Q: What chemical problem does this site on the Transposase IS200-like domain-containing protein from Campylobacterales pose?

A: It presents a strand edge with backbone groups to pair, a patch mixing hydrophobic side chains with histidines, and a helix carrying charges. A binder has to suit all three at once. Every structure and binding outcome here is computed, not measured.

Q: The target sequence is MPRRERITDVGCYHVVCRGVERRNVFLDSDDFEQFLALLKSVKKEFDIIVHSFCLMTNHYHILLETKEDNISLAMKYLNSHYAIYFNKKYKRTGYLWQVRFHSDYLYADNHFKYKIEAS

The starting minibinder, 93 residues long, is QFDIRIIKVEDLGGSLLRVSLAFLVDGKVVMEMLMYFFWENGPRGFELGLRIIMEELREEVEEGEEISEEDVDEAVEEIMERFEEFDEELEEQ

In silico complex, binder last:
């Protein structure tokens, strides 16, 4: 199995994280607001630039940029804290998110097409 | 024919915008979504985010309806022009 942490260089990433078994992870507007508050904390605590994001009912996309080799720690913080909130609110136990978030390292060029670095 | 419409842009404060989008195929809305954008970093982040979402839509649009790379480029360019016009209106407020 390829090691994901080999793609942790400083740079721009497209991150996707999905709920386990296609579970809905945003059920009402308060859930969106909680995730947004956590994302703002991640920006500050990990010095992450967030360019854009899309919150869907069972997953999210974030376009972010790191200034340090900390994407794994930042994403762990975000996903863990949201999962704790969600599980408490909806009286759940167990994992909320698929075990590994998907991230694509984006090499900037003028063609918008970014190449995914293979591990 | 694939097309994208900006339905609404909302200023949430703190440089955060919420953009309501509709995606159309042959004039029919096939998807709506909310996309969030921190404009303090310039418009490139929104463009890149939109291109990534469009690429995923292209992979999910099937069965005789293809979204070409040129269609994506045209849609992105239209949205960026519309967004620039909206951004000027925000500054006037």
């Amino acid at each position: 199995m390829p090691r994901r942490e080999r793609i942790t260089d400083v740079g721009c990433y497209h991150v996707v994280c999905r709920g386990v078994e296609r579970r809905n992870v945003f059920l009402d507007s308060d859930d969106f607001e909680q995730f947004l508050a956590l994302l703002k904390s991640v920006k500050k605590e990990f010095d992450i630039i967030v360019h854009s994001f899309c919150l869907m009912t069972n997953h999210y996309h974030i376009l972010l940029e790191t200034k340090e080799d900390n994407i794994s720690l930042a994403m762990k913080y975000l996903n863990s804290h949201y999962a704790i909130y969600f599980n408490k609110k909806y009286k759940r136990t167990g994992y909320l998110w698929q075990v590994r978030f998907h991230s694509d390292y984006l090499y900037a060029d003028n063609h918008f097409k970014y190449k995914i670095e293979a591990s | 024919q694939f097309d994208i419409r900006i339905i609404k842009v909302e200023d949430l404060g703190g440089s955060l915008l919420r953009v309501s989008l509709a995606f159309l195929v042959d004039g029919k809305v096939v998807m709506e979504m909310l996309m969030y954008f921190f404009w303090e970093n310039g418009p490139r982040g929104f463009e890149l985010g939109l291109r990534i979402i469009m690429e995923e839509l292209r992979e999910e649009v099937e069965e005789g309806e293809e979204i070409s790379e040129e269609d994506v480029d045209e849609a992105v360019e239209e949205i960026m022009e519309r967004f620039e016009e909206f951004d000027e209106e925000l500054e006037e407020q």

How do they meet?

A: The binder's third strand pairs with the target's edge, Y36 with target F53 and F38 with target H51. Its first helix lies against target H14, H61, L63 and Y114. This design is the initial template, and any variant predicted to bind better replaces it.

Q: Consider R44->K/G49->K. Does it raise, lower or preserve predicted binding?

A: It lowers it. Both positions are in the binder's first helix. K44 loses the arginine's faint touch on target Y114, while K49 packs against target S52 and L63, which glycine only grazed. Burying a charge there may be costly, but the edits are not separated. The template stays.

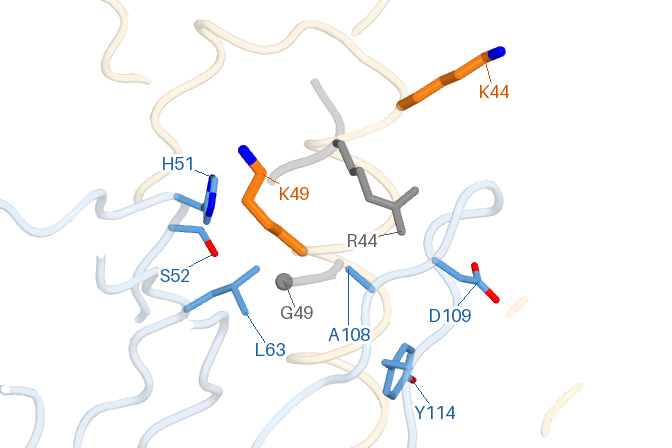
G49->K and R44->K near target S52, L63 and Y114, with old side chains gray, new ones orange and target residues blue. Each close-up shows one of several predicted models, with close polar atoms joined by dashes; a bond that most other predictions lack is treated as absent in the text.

Q: Does G49->M bring about stronger binding than the template's?

A: Yes, stronger binding is predicted. Where glycine offered almost nothing, methionine reaches target S52, F53, C54, H61, I62 and L63. A flexible, uncharged side chain probably fills a hollow over the sheet. Binder R18 also gains a salt bridge to target E33. This becomes the template.

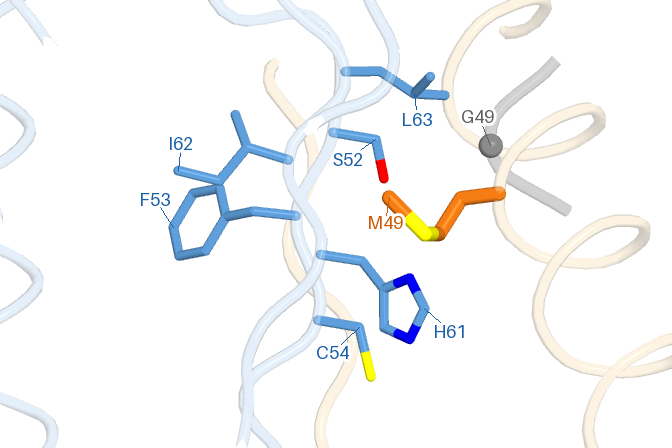
G49->M among target S52, F53, C54, H61, I62 and L63.

Q: Is the G14->E/Y36->G/E55->R variant an upgrade or a downgrade?

A: A predicted upgrade. Loop residue E14 forms a salt bridge with target K40, where glycine had no steady contact. On the pairing strand, G36 gives up tyrosine's packing on target F53 and L55 and a bond to S52, but keeps the backbone pairing with F53. In the helix, R55 reaches target I116, which glutamate did not. This variant cannot apportion the credit, and all three edits carry forward.

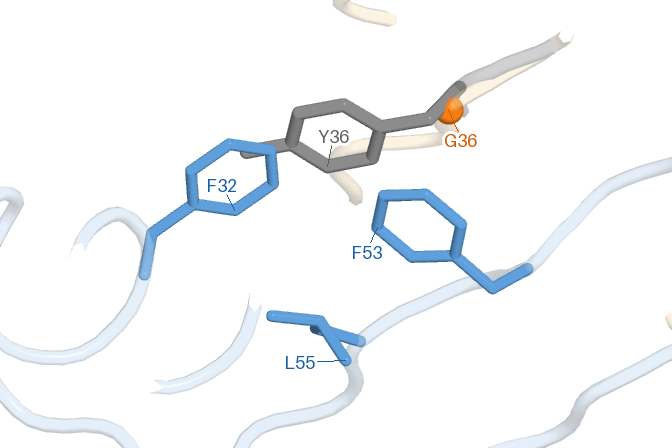
Y36->G beside target F32, F53 and L55.

Q: Verdict on I53->V?

A: Neutral, as modelled. The shorter helix residue keeps its packing on target C54 but loses H61, suggesting that this extra reach matters little. The template retains I53.

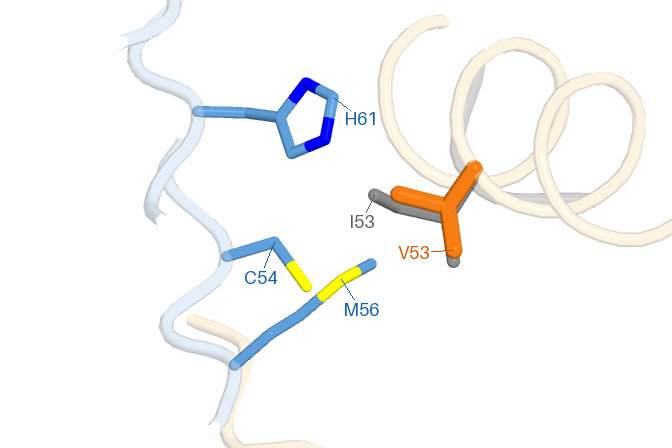
I53->V near target C54, M56 and H61.

Q: Does L34->M/F37->Y make this a better binder?

A: Yes, by prediction. Both lie on the pairing strand. M34 keeps leucine's packing on target F32 and backbone bond to target L55, and adds packing on L55. Y37 only brushes target H51, whereas phenylalanine brushed S52 too. Binder N41 also bonds to the backbone of target V50. Methionine's reach is a plausible cause, though not isolated. Both edits enter the template.

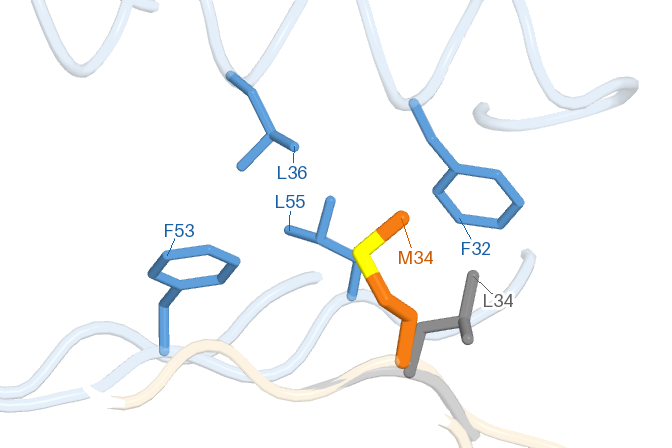
L34->M beside target F32, L36, F53 and L55.

Q: Is the binder worse than the template after G45->P?

A: Yes, it is predicted to bind worse. Glycine in the first helix just grazes target H51, S52 and L63. Proline packs on H51 and F112, and its backbone bonds to S52. However, binder G36 and N41 lose hydrogen bonds, and F38 loses its packing on target F53. The rigid ring may disturb the neighboring fit.

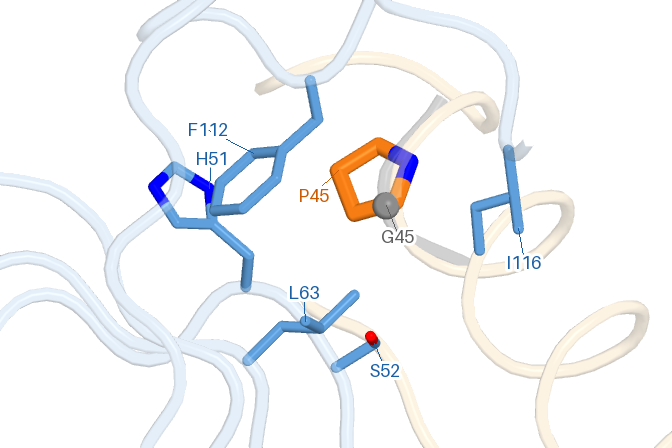
G45->P near target H51, S52, L63 and F112.

Q: Consider R44->G/E56->D. What happens to predicted binding?

A: It falls. G44 trades a marginal contact with target Y114 for one with F112. E56 hydrogen-bonds to target H59 and H61, while the shorter D56 bonds only to H59 and rests against H61. The missing bond could matter, as could glycine's tendency to loosen a helix.

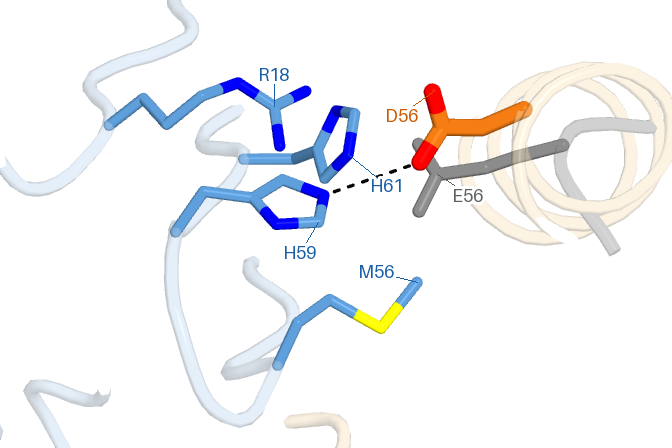
E56->D near target R18, M56, H59 and H61.

Q: Does Y37->H/G42->A/L48->Y strengthen binding?

A: No, predicted binding weakens. H37 gains hydrogen bonds to target H51 and S52, and loop residue A42 newly packs on H51. In the helix, Y48 keeps target L63 but exchanges Y114 and I116 for L106, H111 and F112. Binder L16 and M34 lose packing on target F53 and L55. The bulky ring may shift the binder, though any of the edits could be responsible.

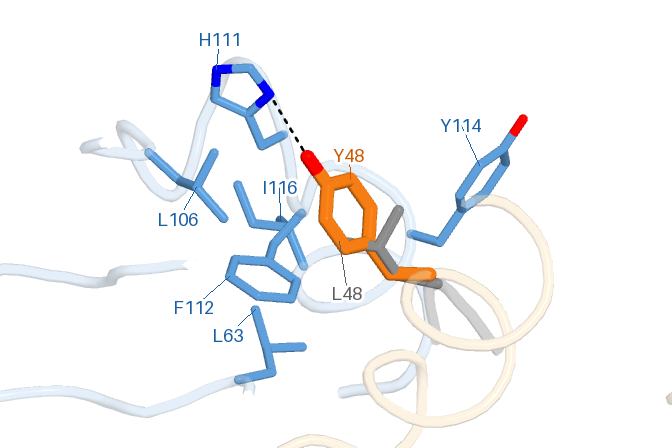
L48->Y among target L63, L106, H111, F112, Y114 and I116.

Q: Is E56->D alone an upgrade or a downgrade?

A: A computed downgrade. Aspartate here makes neither histidine bond and scarcely reaches target H61. With the charge unchanged, the likely explanation is that glutamate's extra methylene places the carboxylate within bonding distance.

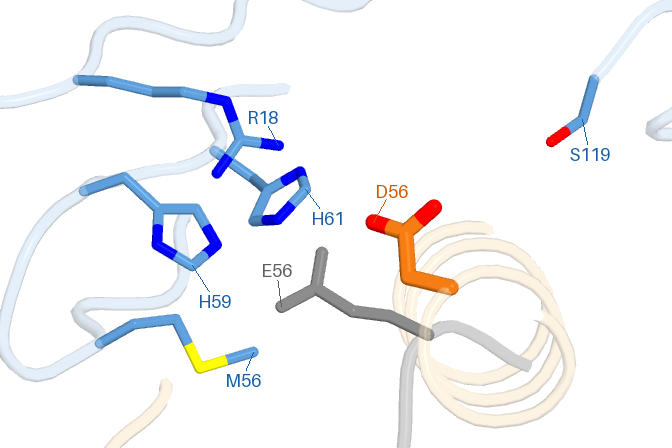
E56->D beside target H59 and H61.

Q: Verdict on M35->I/E56->D/F83->L?

A: Neutral in the prediction. Strand residue I35 packs on target C54 as methionine did, and position 83, in the second helix, has no steady target contact either way. D56 again lacks both histidine bonds. The other edits may offset that loss, but the contacts do not show how. The template is unchanged.

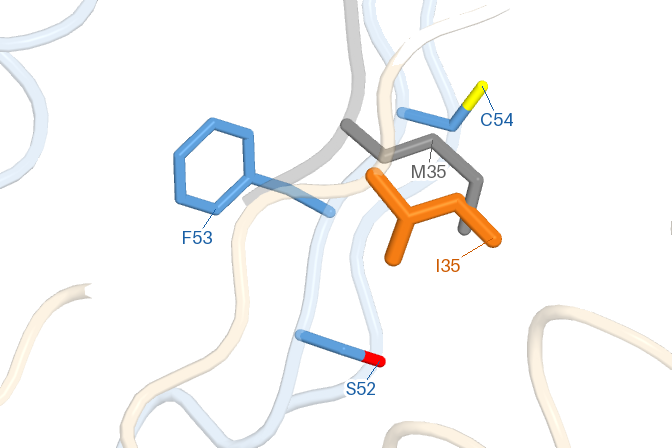
M35->I beside target S52, F53 and C54.

Q: Does N41->G make a better binder?

A: No, a worse one is predicted. In the loop after the pairing strand, asparagine packs on target I49 and bonds to the backbone of V50. Glycine does neither, so the loop presumably loses an anchor.

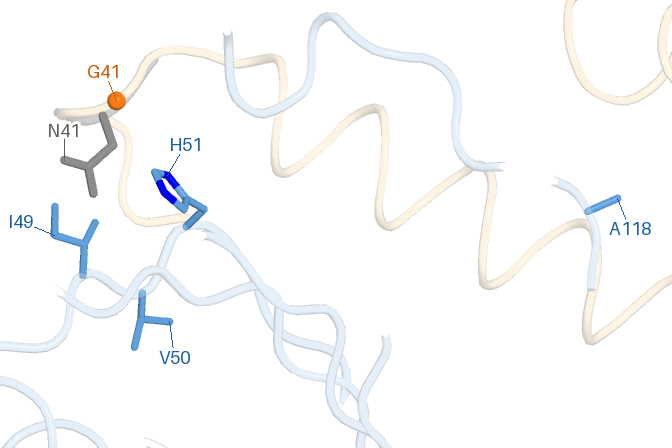
N41->G near target I49, V50 and H51.

Q: Is the binder worse after R18->Q/M49->R/E56->K?

A: Yes, far worse by prediction, and the complex cannot be placed with confidence, so its new contacts are unknown. The edits remove the charge that pairs with target E33, put a charge in methionine's largely nonpolar seat, and replace the histidines' acidic partner with a base. Each is a plausible liability.

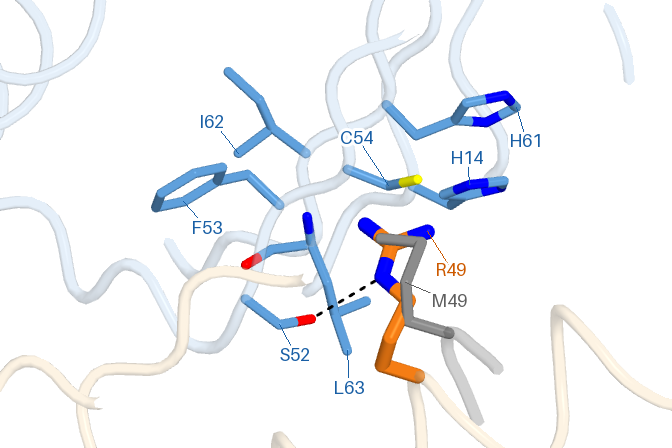
M49->R with target S52, F53, C54, H61, I62 and L63.

Q: Consider E14->M/M34->Q/E60->Q. Is binding raised, lowered or preserved?

A: Lowered, as computed. M14 cannot form the salt bridge and only skims target K40. Q34 keeps target F32 and the backbone bond but loses packing on L55. Helix residue Q60 gains just a faint contact with target R18. Binder F38 also loses its pairing with target H51. Lost charge pairing and a more polar strand residue may both contribute.

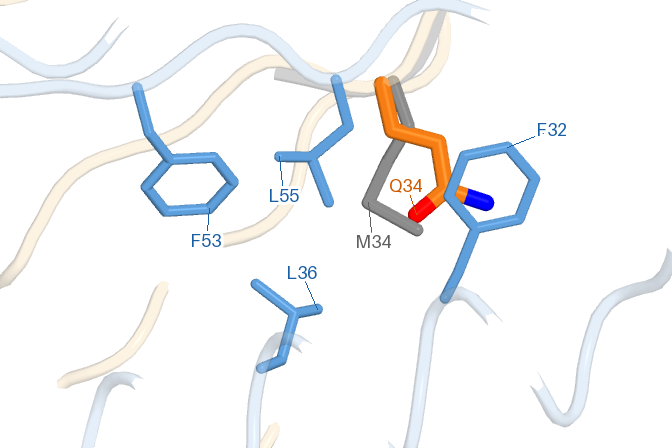
M34->Q beside target F32, L36, F53 and L55.

Q: Does G45->M/L48->F/E56->A bring about stronger binding?

A: No, predicted binding is far weaker. M45 presses on target H51 and L63, which glycine only grazed. F48, like tyrosine, keeps L63 but leaves target Y114 and I116, reaching L106 and H111 instead. A56 has no steady contact. Added bulk near one end of the helix and lost hydrogen bonds farther along may together unseat it.

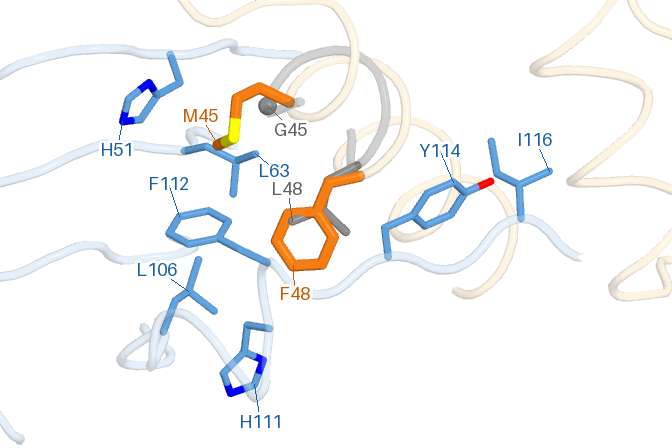
L48->F and G45->M near target H51, L63, L106, H111, Y114 and I116.

Q: Is N41->P an upgrade or a downgrade?

A: A predicted downgrade. Proline packs on target I49 and H51 but cannot donate the bond to V50, and binder F38 loses its pairing with target H51. Its fixed backbone angle may distort the end of the strand.

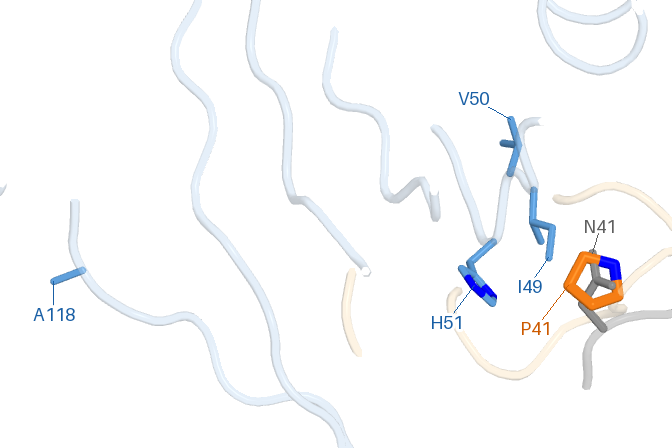
N41->P near target I49, V50 and H51.

Q: Verdict on M35->I/N41->L?

A: Neutral, as modelled. I35 retains the contact with target C54. L41 forfeits the V50 bond but packs on target I49 and H51, perhaps compensating without proline's constraint. Binder E56 also gains a salt bridge to target R18. M35->I could be helping, so leucine alone is not established as equal to asparagine. The template stands.

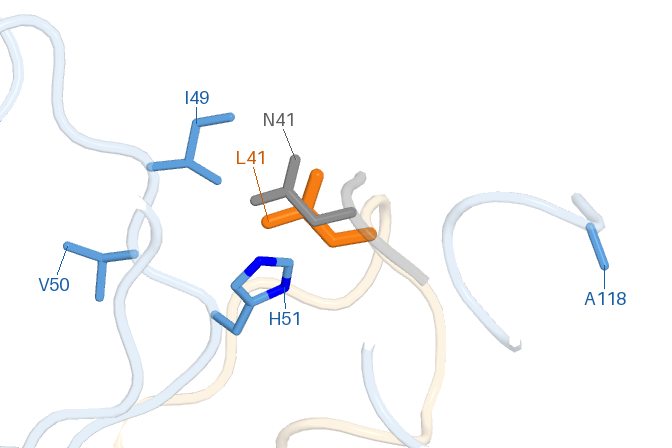
N41->L near target I49, V50 and H51.

Q: Does G45->E/L48->P/I53->A make a better binder?

A: No, a far worse one in the prediction. E45 gains packing on target H51 and a backbone bond to S52. P48 keeps target L63 and Y114 but loses I116, while A53 loses H61 and only skims C54 and M56. Proline probably disrupts the helix as alanine thins its packing, though their effects are not separated.

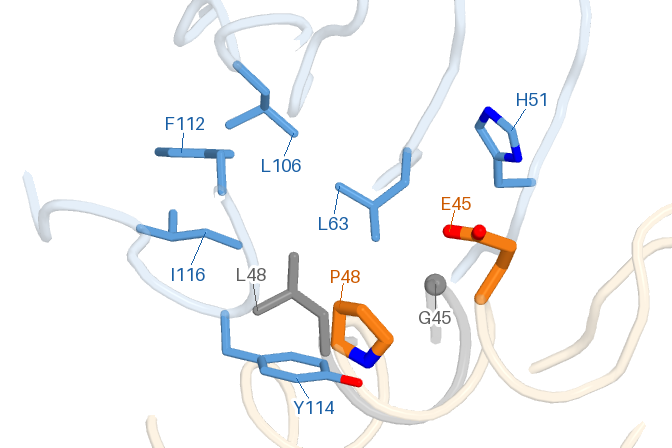
G45->E and L48->P near target H51, L63, Y114 and I116.

Q: Is the binder worse after E14->G?

A: Yes, it is predicted to bind worse. Restoring glycine removes the salt bridge to target K40, and binder F38 loses its pairing with target H51 and packing on F53. This single reversal supports a contribution from E14, whose charge pair may help hold the strand in place.

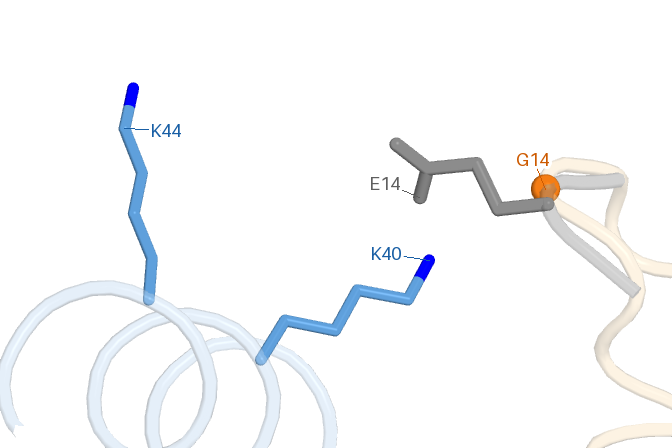
E14->G near target K40 and K44.

Q: Which design is best overall?

A: The template carrying G14->E/L34->M/Y36->G/F37->Y/G49->M/E55->R. It is predicted to bind far better than the start, with a confidently modelled interface.

Its sequence is QFDIRIIKVEDLGESLLRVSLAFLVDGKVVMEMMMGYFWENGPRGFELMLRIIMRELREEVEEGEEISEEDVDEAVEEIMERFEEFDEELEEQ

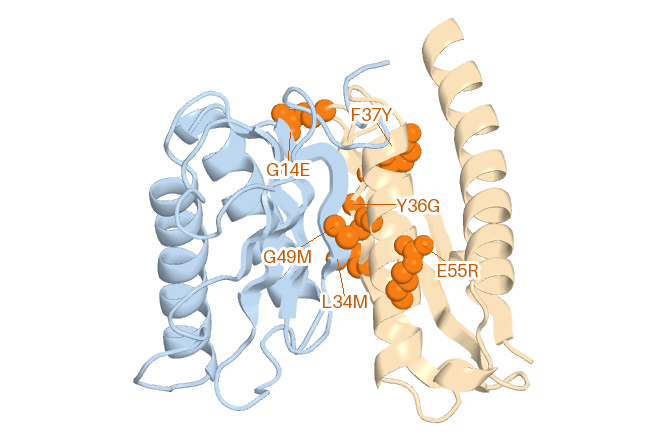
The final complex, with the target pale blue, the binder pale orange and side chains that differ from the start as orange spheres.

Q: What does this target want from a binder?

A: The predictions favor a strand whose positions 34, 36 and 38 pair with the backbone of target L55, F53 and H51. Methionine at 34 and phenylalanine at 38 add hydrophobic cover, while 36 can manage without a side chain.

On the helix, they favor a flexible nonpolar residue at 49, where methionine is the clearest isolated gain, along with leucine at 48 against target L63, Y114 and I116, and glycine at 45. Position 53 accepts isoleucine or valine.

Around this core, they favor glutamate at 14 for target K40, glutamate at 56 to reach target H59 and H61, and a side chain at 41, such as asparagine, that holds against target I49 and V50. Binder R18 pairs with target E33, though its value is not isolated.

They disfavor proline at 41 or 45, glycine at 14 or 41, and shortening E56 by itself. Positive charge at 49 and aromatics or proline at 48 also look best avoided, although that evidence comes only from combined edits.